# Designing a minibinder against ribosomal protein bL33m

The target is the large ribosomal subunit protein bL33m.

Target sequence: MFLTTVNLAAKAKSKYILVQLVSAAGTGYTANRVRLRLAEKLVMLKHDPIVNKHVLFHEKKKIRSV

Starting binder: SEDEEDFKMLLRIMMRDLIREIRNLRRNRGFPVSREAIKILIYDDILEIFELFNETGELDLDDEELERHYRKYARMILRELGVDDEEEEEDQ

All structures and effects on binding described here come from computation, not experiment.

## Along the two binding helices

Round 1 puts glycine in place of the binder's Arg29, phenylalanine in place of Leu41 and leucine in place of Phe53. It ranks far worse than the starting design, which remains the reference. Glycine gives up a hydrogen bond to the backbone of target Thr27, and Leu53 no longer reaches target Tyr16. Phe41 meets the same target residues as leucine, His47 and Pro49. Lost contacts or a poorly fitting ring could be responsible.

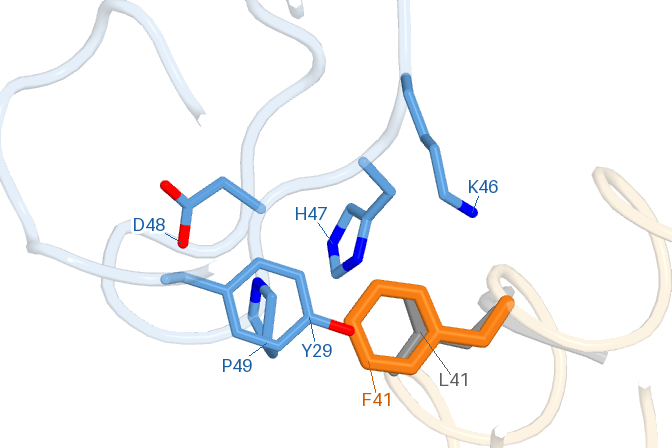
Phenylalanine in place of Leu41 near target His47 and Pro49, with the old side chain gray, the new one orange and target residues blue. Dashes in these pictures mark polar contacts in a single prediction; the discussion ignores those that don't recur across predictions.

Round 2, with methionine in place of binder Glu4 and glycine in place of Asp17, ranks about level with the reference and is not kept. Position 4 makes no lasting target contact either way. Glycine loses the aspartate's hydrogen bond to target Asn32, while binder Glu58 gains one to target Tyr16. The Asn32 bond seems dispensable, or at least replaceable.

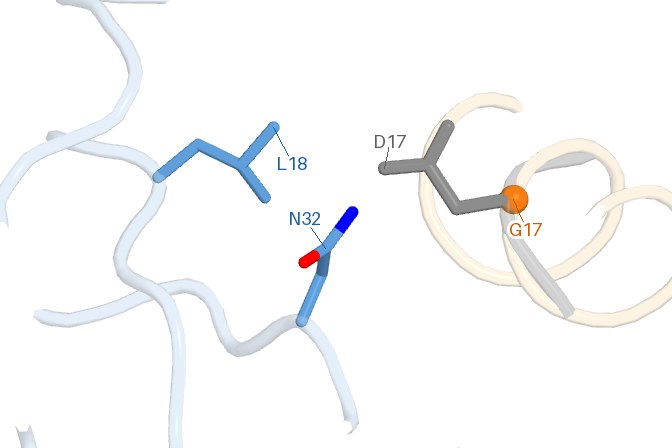
Glycine in place of Asp17, beside target Leu18 and Asn32.

In round 3, isoleucine in place of binder Leu10 and phenylalanine in place of Ile40 bring a large predicted loss. Position 10 still rests against target Tyr16, Val34 and Val66, and position 40 against target His47. Target Val66 merely trades binder Ile13 for Met9 as a neighbor. These contacts do not explain the drop.

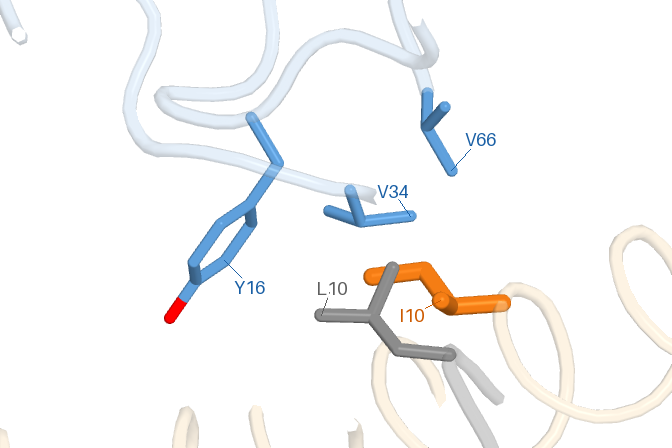
Isoleucine in place of Leu10, among target Tyr16, Val34 and Val66.

Round 4 tries isoleucine in place of binder Phe31 and aspartate in place of both Glu48 and Thr56. Predicted binding is essentially unchanged, so the reference stays. Ile31 keeps target Ile50 but misses Pro49, and Asp56 only grazes target Leu36. The shorter Asp48 loses target Met44 yet retains the salt bridges to target Arg33 and Lys46, suggesting that charge matters more than length here.

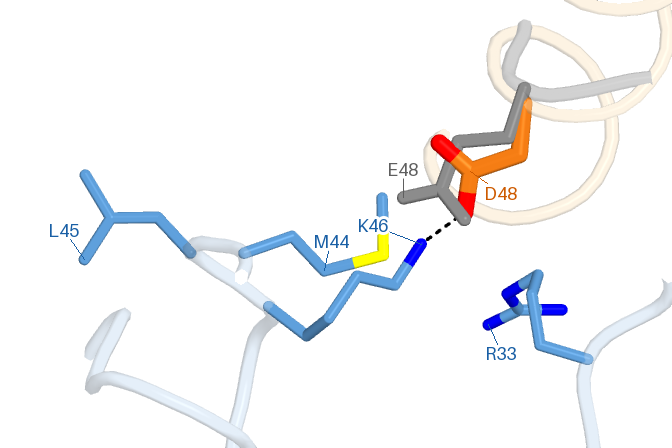
Aspartate in place of Glu48, facing target Arg33, Met44 and Lys46.

With isoleucine in place of binder Met9 and glycine in place of Asp45, round 5 is predicted to bind much more weakly. Met9 only brushes target Val66, so little contact is lost there. Asp45, however, forms salt bridges with target Arg33 and Lys46, which glycine cannot. Glycine also tends to destabilize helices, making it the likelier cause, although the swaps are not separated.

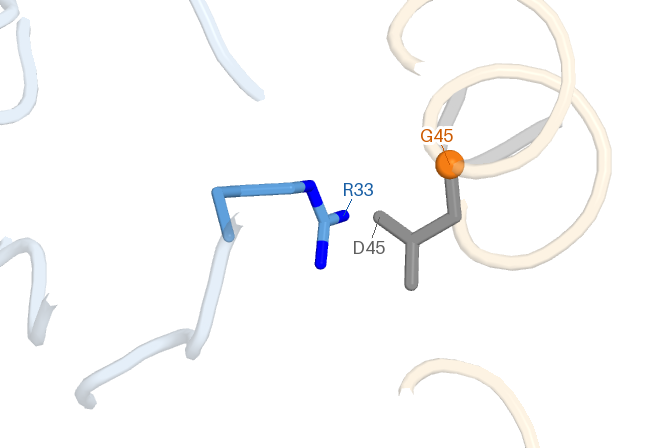
Glycine in place of Asp45 near target Arg33, with the old binder laid onto the new pose.

Round 6 places isoleucine, valine and histidine in place of binder Leu25, Phe31 and Phe53, respectively, and ranks far worse. In the reference, Leu25 and Phe31 together cover target Tyr29, Pro49 and Ile50. Ile25 holds only Tyr29, Val31 loses its hold on the target, and His53 scarcely meets target Tyr16. Uncovering the hydrophobic Pro49 and Ile50 plausibly contributes to the loss.

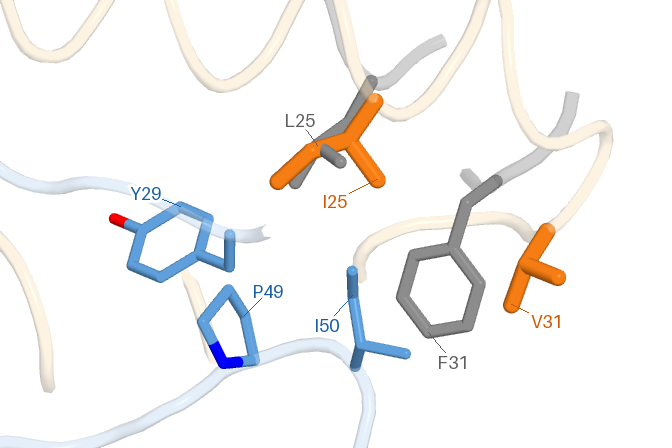
Isoleucine in place of Leu25 and valine in place of Phe31, near target Tyr29, Pro49 and Ile50.

Round 7 has valine in place of binder Asp6, proline in place of Glu21 and glutamine in place of Phe31. It ranks about the same and is set aside. Val6 leaves target Tyr16, and Gln31 keeps only target Ile50. Pro21 lies against target Ala31 and Asn32, without the glutamate's hydrogen bond to the Asn32 backbone. The binder shifts, detaching its Leu10 while its Asp17 gains a salt bridge to target Arg64. New contacts may offset the lost ones.

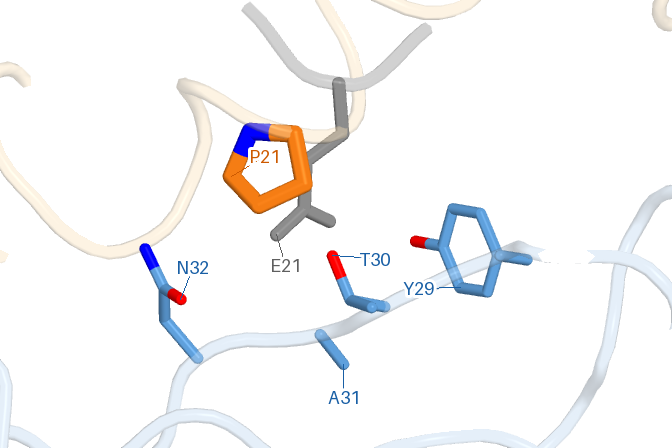
Proline in place of Glu21, alongside target Ala31 and Asn32.

## The basic patch and its surroundings

Round 8 combines isoleucine in place of binder Phe31, threonine in place of Asp45 and aspartate in place of Glu48. There is no clear predicted change, and the reference stands. Ile31 again keeps only target Ile50. Thr45 gives up its predecessor's salt bridges, but Asp48 still pairs with target Arg33 and Lys46. Position 45 can apparently do without a charge, so round 5 may reflect glycine itself or the swap at position 9.

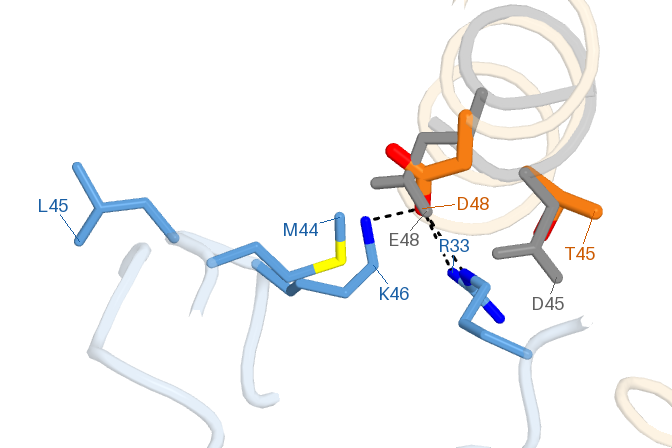
Aspartate in place of Glu48 and threonine in place of Asp45, near target Arg33 and Lys46.

Round 9 introduces glutamate in place of binder Asp17, aspartate in place of Glu48 and methionine in place of Tyr70. It too ranks level and is not adopted. The longer Glu17 keeps the hydrogen bond to target Asn32, touches target Leu18 and forms a salt bridge with target Arg64. Asp48 keeps its charge pairs but loses its packing, and position 70 stays off the interface. Extra contacts need not improve the prediction.

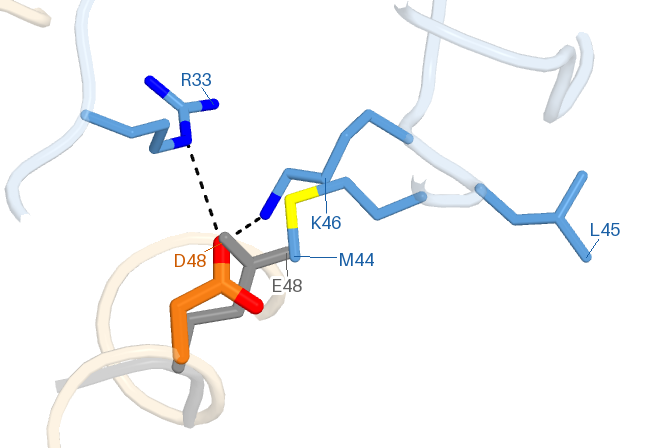
Aspartate in place of Glu48, with target Arg33, Met44 and Lys46.

Glutamine in place of binder Arg29 and methionine in place of Phe53 leave predicted binding much as it was in round 10, and neither is kept. The hydrogen bond to target Thr27 disappears, and Met53 only skims target Tyr16. Neither original contact seems essential. This turns suspicion in round 1 toward Phe41, though the different replacements at positions 29 and 53 could also matter.

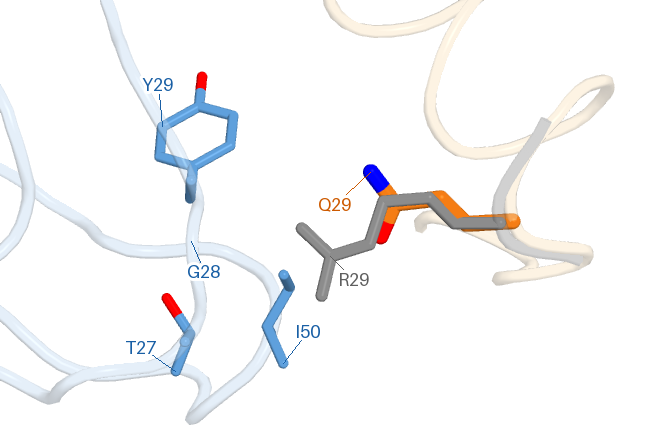
Glutamine in place of Arg29, near target Thr27 and Tyr29.

Round 11 brings phenylalanine in place of binder Leu18, lysine in place of Glu21 and glutamine in place of Leu25, for a large predicted loss. Phe18 loses a faint contact with target Tyr29. Lys21 hydrogen bonds to target Tyr29 and the Thr30 backbone instead of Asn32. The polar Gln25 misses target Ile50, and binder Phe31 slips off target Pro49. As in round 6, poorer coverage of this hydrophobic patch is a possible cause.

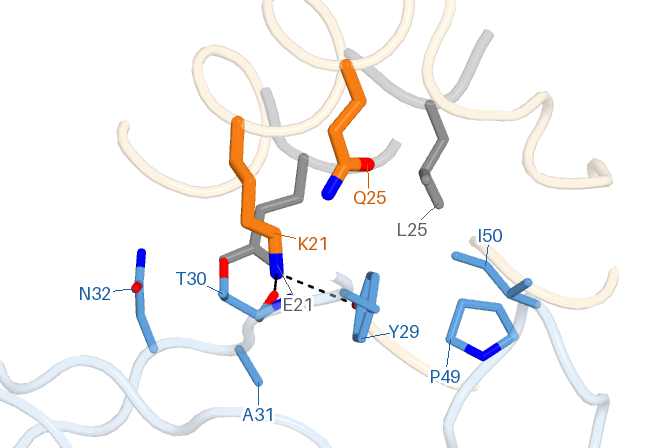
Lysine in place of Glu21 and glutamine in place of Leu25, near target Tyr29, Thr30, Asn32 and Ile50.

Round 12, with glutamate in place of binder Asp44 and aspartate in place of Glu48, ranks better and becomes the reference. Asp44 offers a hydrogen bond to target His54. The longer Glu44 keeps it, nestles against target His47 and His54, bonds to the His47 backbone and adds a salt bridge to target Lys46. Asp48 retains its own salt bridges. Since Asp48 appears in earlier level rounds, the glutamate's reach probably supplies the gain, though it is never tested alone.

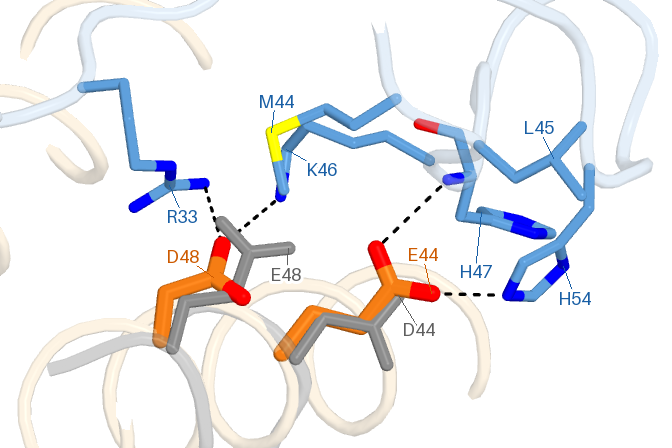
Aspartate in place of Glu48 and glutamate in place of Asp44, facing target Arg33, Lys46, His47 and His54.

## The strand surface and the flanking loops

In round 13, leucine in place of binder Met14 and threonine in place of Asp45 rank far below the new reference. The complex cannot be modelled reliably, so the new contacts are unknown. In the reference, Met14 lies across target Arg33 and Val34, and Asp45 pairs with target Arg33 and Lys46. Because round 8 tolerates Thr45, Leu14 is the stronger suspect. A branched side chain may fit poorly where flexible methionine lies along the strand.

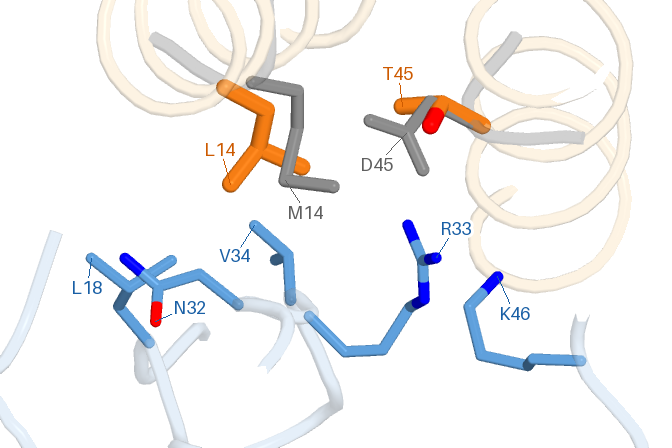
Leucine in place of Met14 and threonine in place of Asp45 near target Arg33, Val34 and Lys46, with the variant laid onto the earlier design's pose.

Round 14 puts asparagine in place of binder Leu41, threonine in place of Asp45 and arginine in place of Gly57. It is predicted to bind more tightly and takes over as the reference. Asn41 exchanges leucine's packing against target His47 and Pro49 for hydrogen bonds to target Tyr29 and His47, while binder Ala37 now meets Pro49. Thr45 hydrogen bonds to target Arg33, and binder Glu21 to target Thr30. Arg57 makes no lasting target contact, and Glu44 loses its packing against His47. Satisfying polar target groups may explain the gain, but credit belongs to the set.

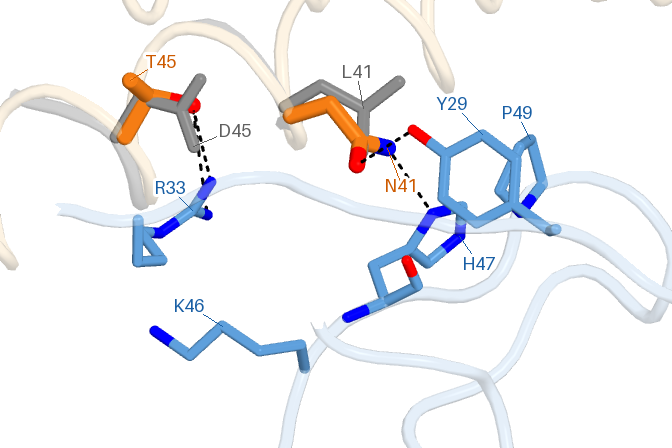
Asparagine in place of Leu41 and threonine in place of Asp45, near target Tyr29, Arg33 and His47.

Round 15 tries leucine in place of binder Met14, glutamine in place of Arg26 and isoleucine in place of Phe31. The predicted loss is large, and no dependable binding arrangement emerges. Arg26 has no steady target partner in the reference, and Ile31 is tolerated in rounds 4 and 8. Leu14 is shared with round 13, strengthening the inference that the surface at target Arg33 and Val34 prefers methionine.

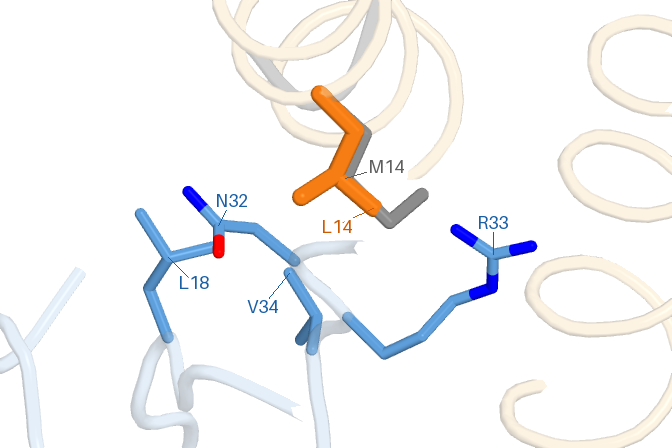
Leucine in place of Met14 near target Arg33 and Val34, with the variant laid onto the earlier design's pose.

With threonine in place of both binder Asp17 and Asn41, and valine in place of Leu25, round 16 ranks far worse. The binder's placement is again uncertain. The original residues hydrogen bond to target Asn32, Tyr29 and His47 and cover target Ile50. All the replacements branch close to the backbone, which could limit their reach and weaken the helices, but their effects cannot be separated.

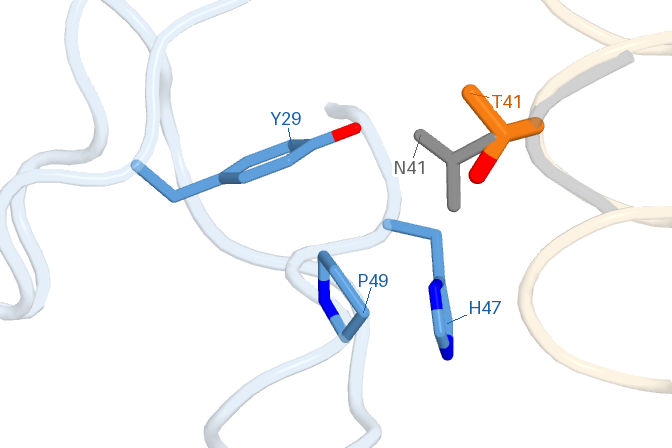
Threonine in place of Asn41 near target Tyr29 and His47, with the variant laid onto the earlier design's pose.

Round 17, with glutamate in place of binder Ile13 and arginine in place of Phe31, is predicted to bind far more weakly. Glu13 trades a hydrophobic contact with target Leu18 for a salt bridge to target Arg64. Arg31 keeps target Ile50 but not Pro49. The binder shifts, separating its Met14 from target Arg33 and its Asp48 from target Met44. The new charge pair apparently cannot make up for the disturbed packing.

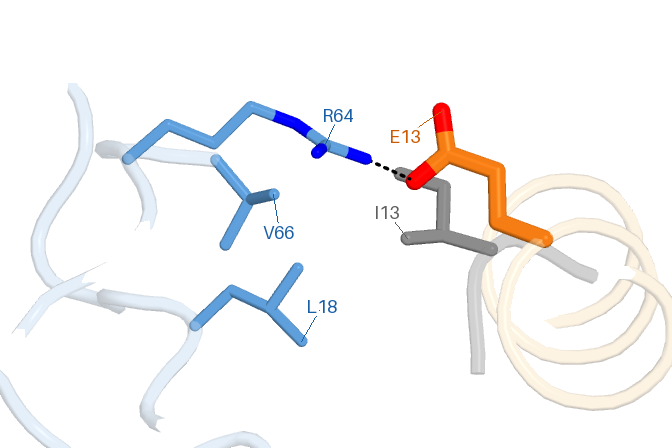
Glutamate in place of Ile13, near target Leu18, Arg64 and Val66.

## The whole interface

The best design is that of round 14. It carries Asn41, Glu44, Thr45, Asp48 and Arg57, ranks far better than the start and has a confidently predicted interface.

Final binder: SEDEEDFKMLLRIMMRDLIREIRNLRRNRGFPVSREAIKINIYETILDIFELFNETRELDLDDEELERHYRKYARMILRELGVDDEEEEEDQ

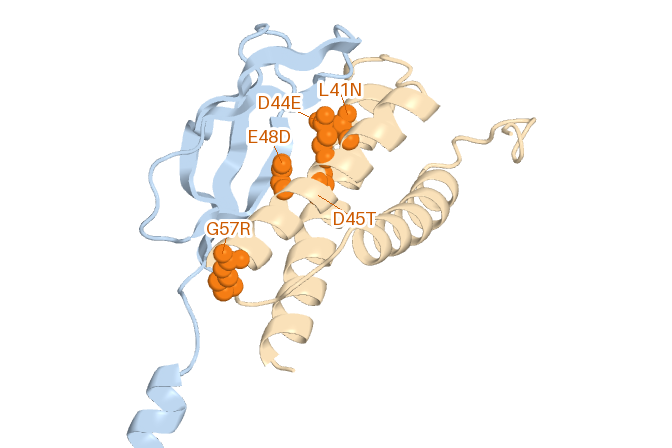
The final complex, with the target pale blue, the binder pale orange and side chains that differ from the start as orange spheres.

On the binder's second helix, the predictions favor polar side chains of suitable reach. An acid at position 48, long or short, pairs with target Arg33 and Lys46, and glutamate at 44 reaches target His47 and His54. Asparagine at 41 bonds to target Tyr29 and His47, while threonine at 45 serves target Arg33.

Elsewhere they favor hydrophobic cover: binder Met14 over target Arg33 and Val34, Leu10 against target Tyr16, Val34 and Val66, Ile13 by target Leu18, and Leu25 with Phe31 over target Tyr29, Pro49 and Ile50. Binder positions 17, 29, 31 and 53 accept some substitutions.

The clearest thing to avoid is leucine at binder position 14, followed by replacing Leu25. Glycine at 45, phenylalanine at 40 or 41, and new charges at 13 or 31 also accompany large predicted losses, although always alongside other swaps.